The site on this target, a peptidase inhibitor family I36 protein from Actinomycetes, presents a problem of mixed chemistry. Leucines and glycines lie among acids, arginines and small polar residues, so a binder has to cover nonpolar surface while accommodating both signs of charge. All structures here are predicted, and every verdict on binding comes from computing how good the modelled interface looks, with nothing measured.

Target sequence: MKIKELLALGAALAAGFGVVASTTADAGSNLCDPNRVCIYTDHSFSGLLGTRGPGGGLRNVSDHSNDKMSSWENKTRQSAAWYHSANGTGTCRNMRPGTELRWVEDEHNDRLTSWRTNRGC

Starting binder, a 91-residue minibinder: SELEKLVKVLEKYKKKVRKNPLKSFEKIVKNAKKYIKEANPKDAKILKKHLKILENAVEPIKEHPEDVDPDDQEEFVKILVRSLEQAIAAQ

At the start, the binder's helix 3 runs past target G47 to L49 and S62 to H64. A loop reaches target R59, and helix 4 lies across target L31, D33, R36 and L48 to G53. Each design is compared with the parent sequence, the best one so far.

The first design changes D to K at position 67, which is expected to hurt. The aspartate in the binder's loop rests against target R59, whereas the lysine variant has no reliable docked pose. Repulsion between lysine and arginine is a plausible cause.

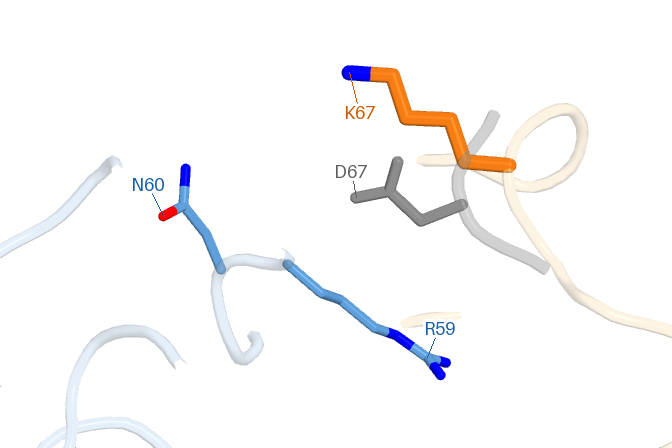
D to K at position 67, laid onto the parent's pose near target R59 and N60, with the old side chain gray, the new one orange and target residues blue. Dashes in these pictures mark polar contacts in a single prediction; the text counts only contacts that most of the models share.

Changing P to E at position 60, in helix 3, is expected to help greatly. Proline only lies against target S62. Glutamate contacts V61 as well, and hydrogen bonds to the S62 backbone and the side chains of S62 and S65. Nearby, binder H64 and D67 gain hydrogen bonds to target N60 and R59. A carboxylate is a good acceptor for serine hydroxyls, which probably accounts for much of the gain. This design becomes the parent sequence.

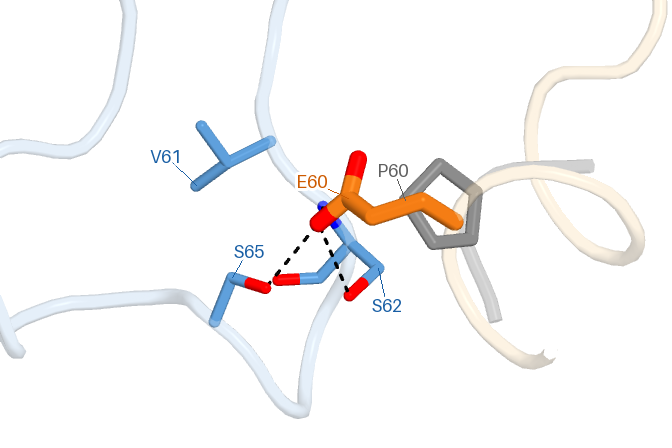
P to E at position 60 by target V61, S62 and S65, with the old binder laid onto the new pose.

D to Q at position 72, in helix 4, is expected to hurt badly. The aspartate forms salt bridges with target R36 and R59, touches R52 and hydrogen bonds to the G53 backbone. With glutamine, which is longer and neutral, the prediction finds no dependable placement. This arginine cluster appears to need a compact negative charge.

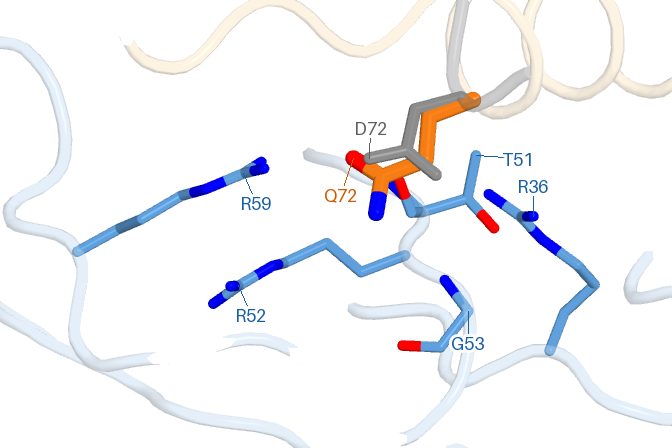
D to Q at position 72, laid onto the parent's pose among target R36, T51, R52, G53 and R59.

Next comes E to H at position 75, and it is expected to help. The helix 4 glutamate sits close to target D33, acid against acid. Histidine hydrogen bonds to D33 and stays against R36, though it gives up T51, and binder I79 gains contact with target C32. Exchanging repulsion for a hydrogen bond is the likely benefit. The edit joins the parent sequence.

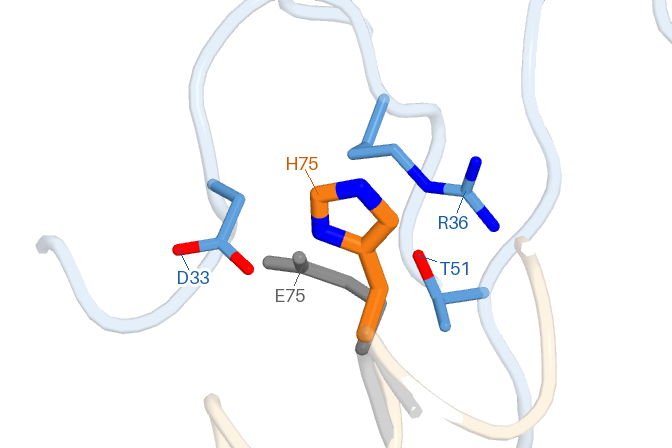
E to H at position 75, with target D33, R36 and T51.

One design combines N to P at position 56, D to I at position 67 and F to Y at position 76, and is expected to hurt severely. In the parent, N56 hydrogen bonds to target S65, D67 meets R59, and F76 covers target L48, G50 and T51. The variant cannot be placed with confidence. Proline could disturb helix 3, or the tyrosine hydroxyl could fit poorly, but the three edits cannot be separated.

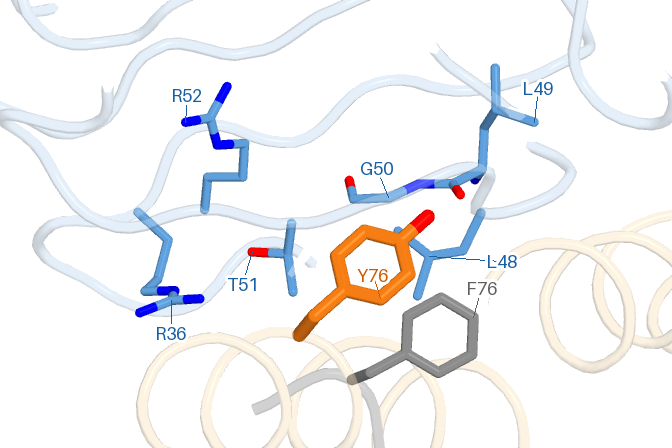
F to Y at position 76, laid onto the parent's pose near target R36 and L48 to R52.

With R to Y at position 82, the edit is expected to hurt a great deal. This helix 4 arginine lies on target L31, hydrogen bonds to its backbone and forms a salt bridge with D33. Tyrosine keeps only the contact with L31, suggesting that the polar interactions supply most of the position's value.

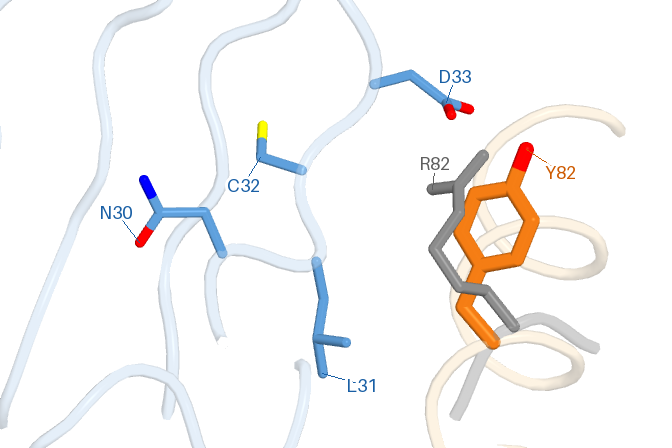
R to Y at position 82 beside target N30, L31, C32 and D33.

D to Y at position 67 is expected to make little difference. Tyrosine retains both the contact with target R59 and the hydrogen bond made by the binder's backbone, and adds one to the N60 backbone. Binder H64 loses its hydrogen bond to target V61, perhaps offsetting that gain. An acid seems unnecessary here, but the parent sequence stays as it is.

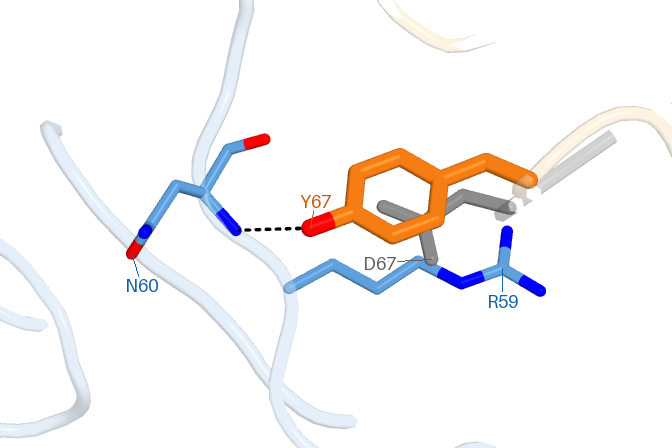
D to Y at position 67, with target R59 and N60.

For V to A at position 68, no real change is expected. Neither side chain at this loop position makes lasting contact with the target. Binder D67 gains a salt bridge with target R59 while binder H64 loses its bond to V61, and the edit is not kept.

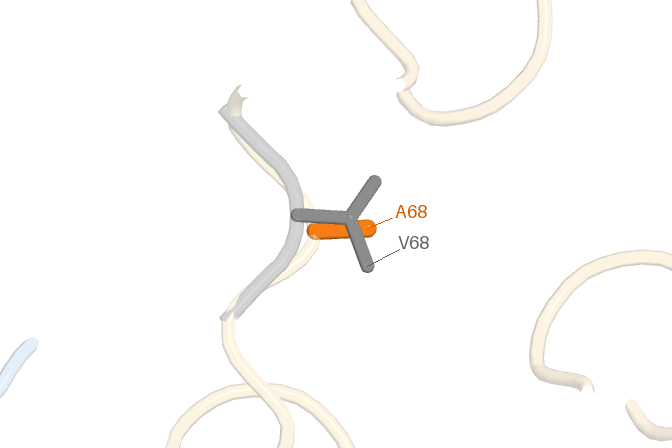
V to A at position 68, with no target residue near enough to draw.

The edit E to K at position 60 is expected to hurt heavily. Lysine abandons target V61, S62 and S65 and hydrogen bonds to the L49 backbone instead. Binder N56 and H64 also lose hydrogen bonds. Since lysine cannot accept bonds from the serines, the earlier gain probably comes from glutamate itself, beyond the mere removal of proline.

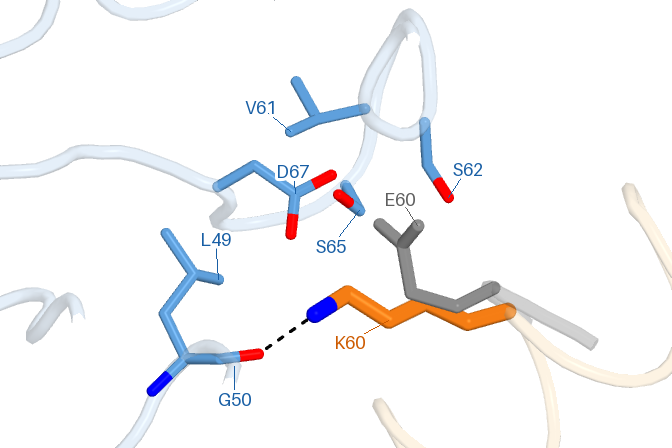
E to K at position 60, with target L49, G50, V61, S62, S65 and D67.

Together, D to T at position 72, F to W at position 76 and L to F at position 80 are expected to hurt sharply. No convincing complex emerges. Threonine removes the charge that pairs with target R36 and R59, while the other edits add bulk near target L48, which L80 only grazes. The glutamine result suggests that losing D72 could be enough, so tryptophan and phenylalanine cannot be judged individually.

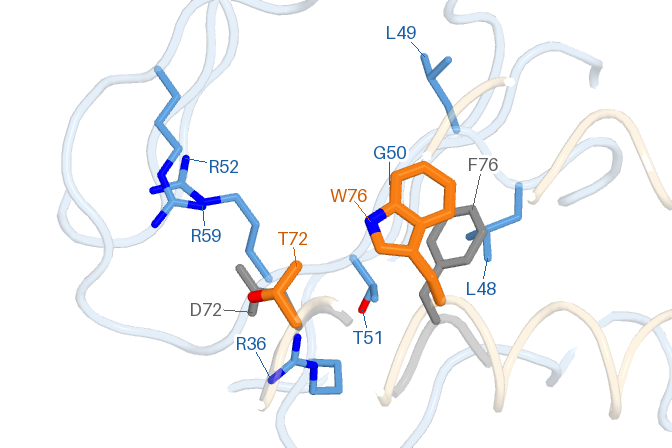
F to W at position 76 and D to T at position 72, laid onto the parent's pose near target R36, L48 to R52 and R59.

A design with D to Y at position 71, F to R at position 76 and K to H at position 78 is also expected to hurt considerably. Positions 71 and 78 merely brush target R36 and D33, before and after. R76 still touches target L48 and hydrogen bonds to the L49 backbone, but leaves G50 and T51. The loss of the ring is the main suspect, although this design does not isolate it.

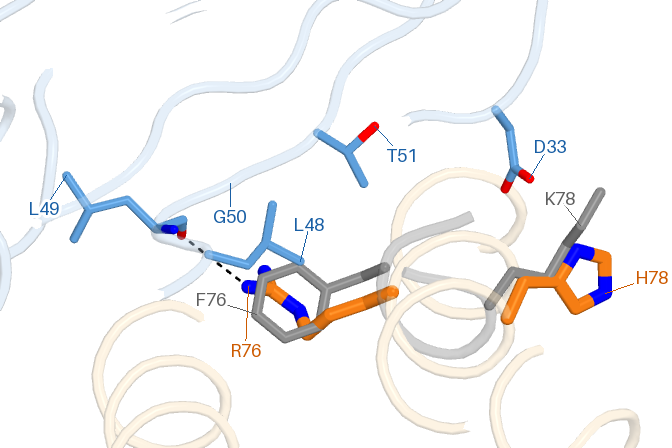
F to R at position 76 and K to H at position 78, with target D33 and L48 to T51.

E to D at position 59 is expected to be neutral. Both helix 3 acids lie against target H64, and aspartate adds a hydrogen bond to it. That bond brings no clear predicted benefit, and the parent keeps glutamate.

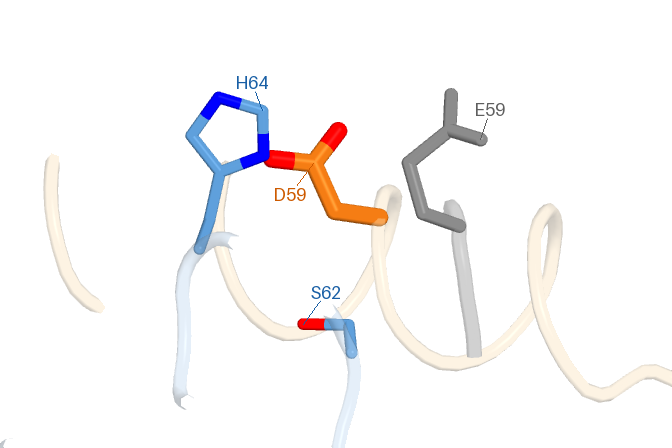
E to D at position 59 near target S62 and H64.

Combining F to M at position 76, L to Y at position 80 and R to M at position 82 is expected to hurt substantially. M76 reaches target L48 and T51 but misses G50, while Y80 settles against L48. M82 touches N30 and L31 without arginine's hydrogen bond or salt bridge. Binder K78 now pairs with D33, apparently without making up the difference. The result fits the earlier loss of R82, though any of the edits may contribute.

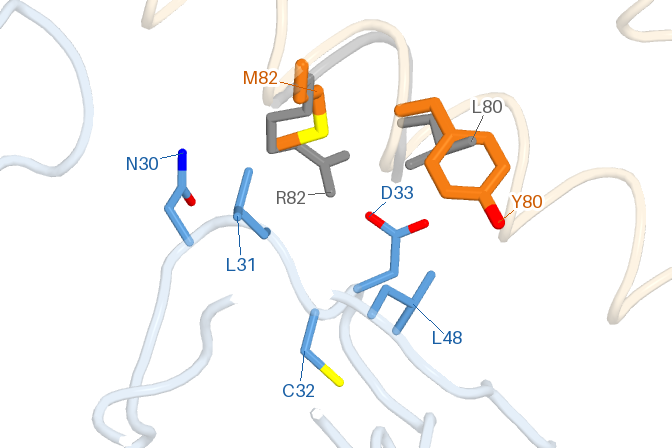
R to M at position 82 and L to Y at position 80, with target N30 to D33 and L48.

On its own, L to K at position 80 is expected to hurt greatly. Lysine makes more contact with target L48 than leucine does, yet binder I53 loses L48, F76 loses T51, and D72 loses its bond to G53. A charge beside this nonpolar patch may unsettle the surrounding packing.

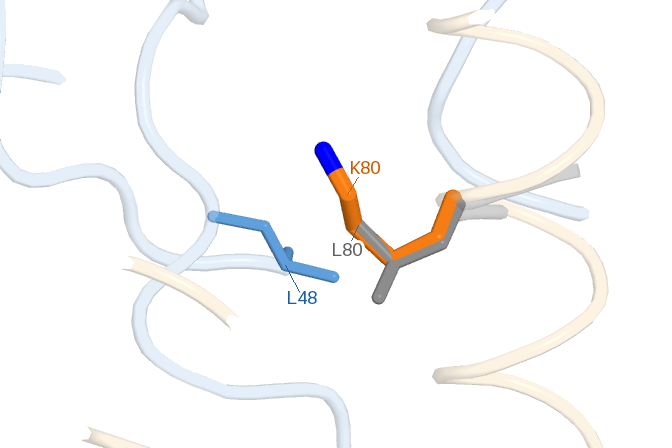
L to K at position 80 next to target L48.

F to V at position 76 is expected to hurt. Valine holds on to target L48 but does not reach G50 or T51, and binder I79 slips off C32. Glycine leaves the backbone exposed, and a broad ring probably covers that surface better than a short, branched side chain.

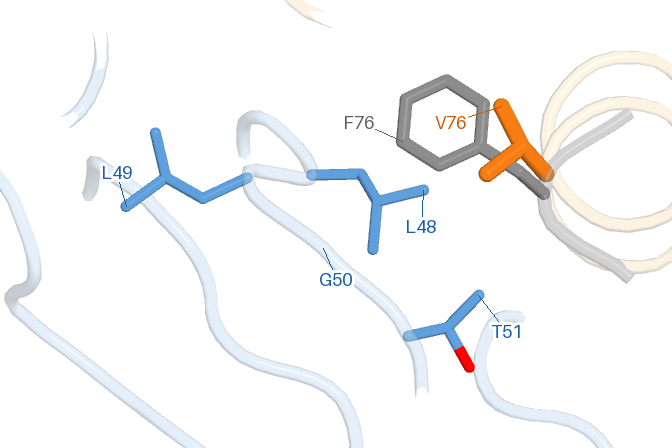
F to V at position 76 over target L48, L49, G50 and T51.

E to K at position 26, A to P at position 57 and D to Y at position 67 are together expected to help. Positions 26 and 57, in helices 2 and 3, have no persistent target contact before or after. Y67 again adds a hydrogen bond to the target N60 backbone, and binder N56 trades its bond to S65 for one to the L48 backbone and contact with L49. Tyrosine alone is neutral, so the other edits or the combination presumably matter, but the contacts do not show how. All three enter the parent sequence.

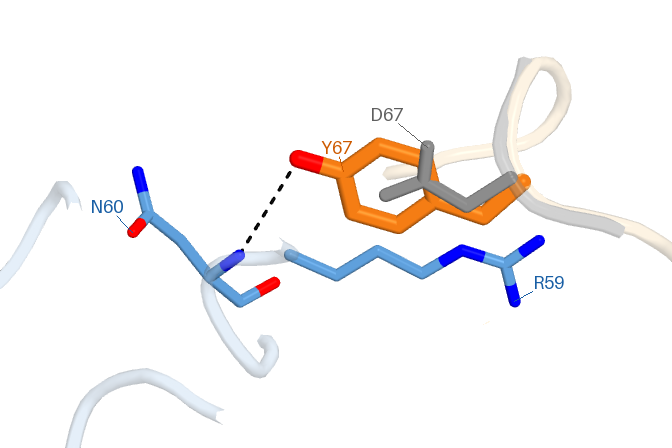
D to Y at position 67 in the combined design, with target R59 and N60.

E to T at position 63 is expected to leave binding about the same. The helix 3 glutamate touches target S62 and hydrogen bonds to the D63 backbone, while sitting near that residue's negative charge. Threonine keeps only the S62 contact, so losing the bond and the repulsion may cancel out. The parent sequence is unchanged.

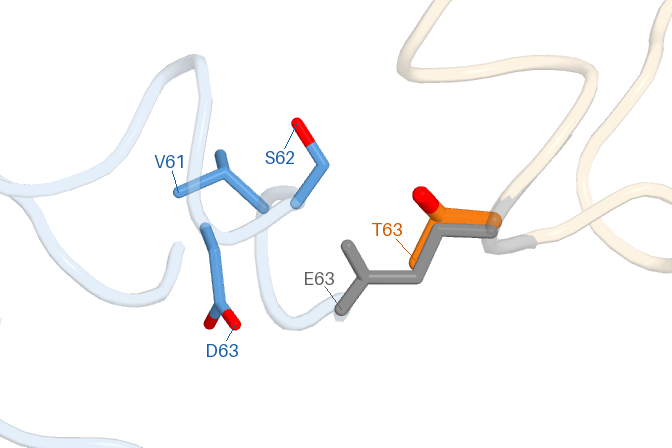
E to T at position 63, with target V61, S62 and D63.

Little effect is expected from E to R at position 63. Arginine likewise touches only target S62 and forms no salt bridge with D63. The position seems indifferent to charge, and glutamate stays.

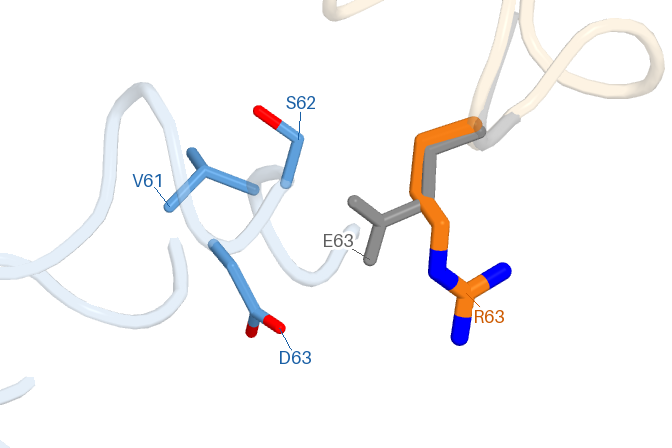
E to R at position 63, with target V61, S62 and D63.

The best design carries E to K at position 26, A to P at position 57, P to E at position 60, D to Y at position 67 and E to H at position 75. It is predicted to bind far better than the start, with a confidently modelled interface.

Final binder: SELEKLVKVLEKYKKKVRKNPLKSFKKIVKNAKKYIKEANPKDAKILKKHLKILENPVEEIKEHPEYVDPDDQEHFVKILVRSLEQAIAAQ

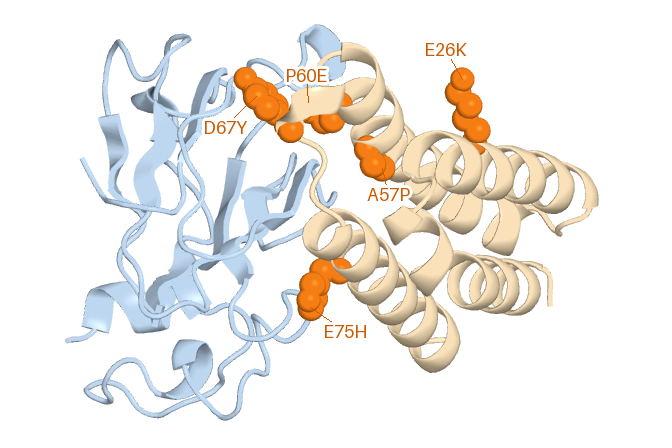
The final complex, with the target pale blue, the binder pale orange and side chains that differ from the start as orange spheres.

The predictions favor a binder that meets each polar patch with a specific partner: glutamate at 60 for target S62 and S65, aspartate at 72 for R36 and R59, histidine at 75 for D33, and arginine at 82 for D33 and the L31 backbone. Between them, they favor phenylalanine at 76 over target L48 and G50, flanked by I53 and I79, which are never varied. Position 67 accepts aspartate or tyrosine, and positions 59, 63 and 68 tolerate the substitutions tried. The predictions argue against lysine at 60, 67 or 80, an acid at 75, a small side chain at 76, and giving up the charge at 72 or 82.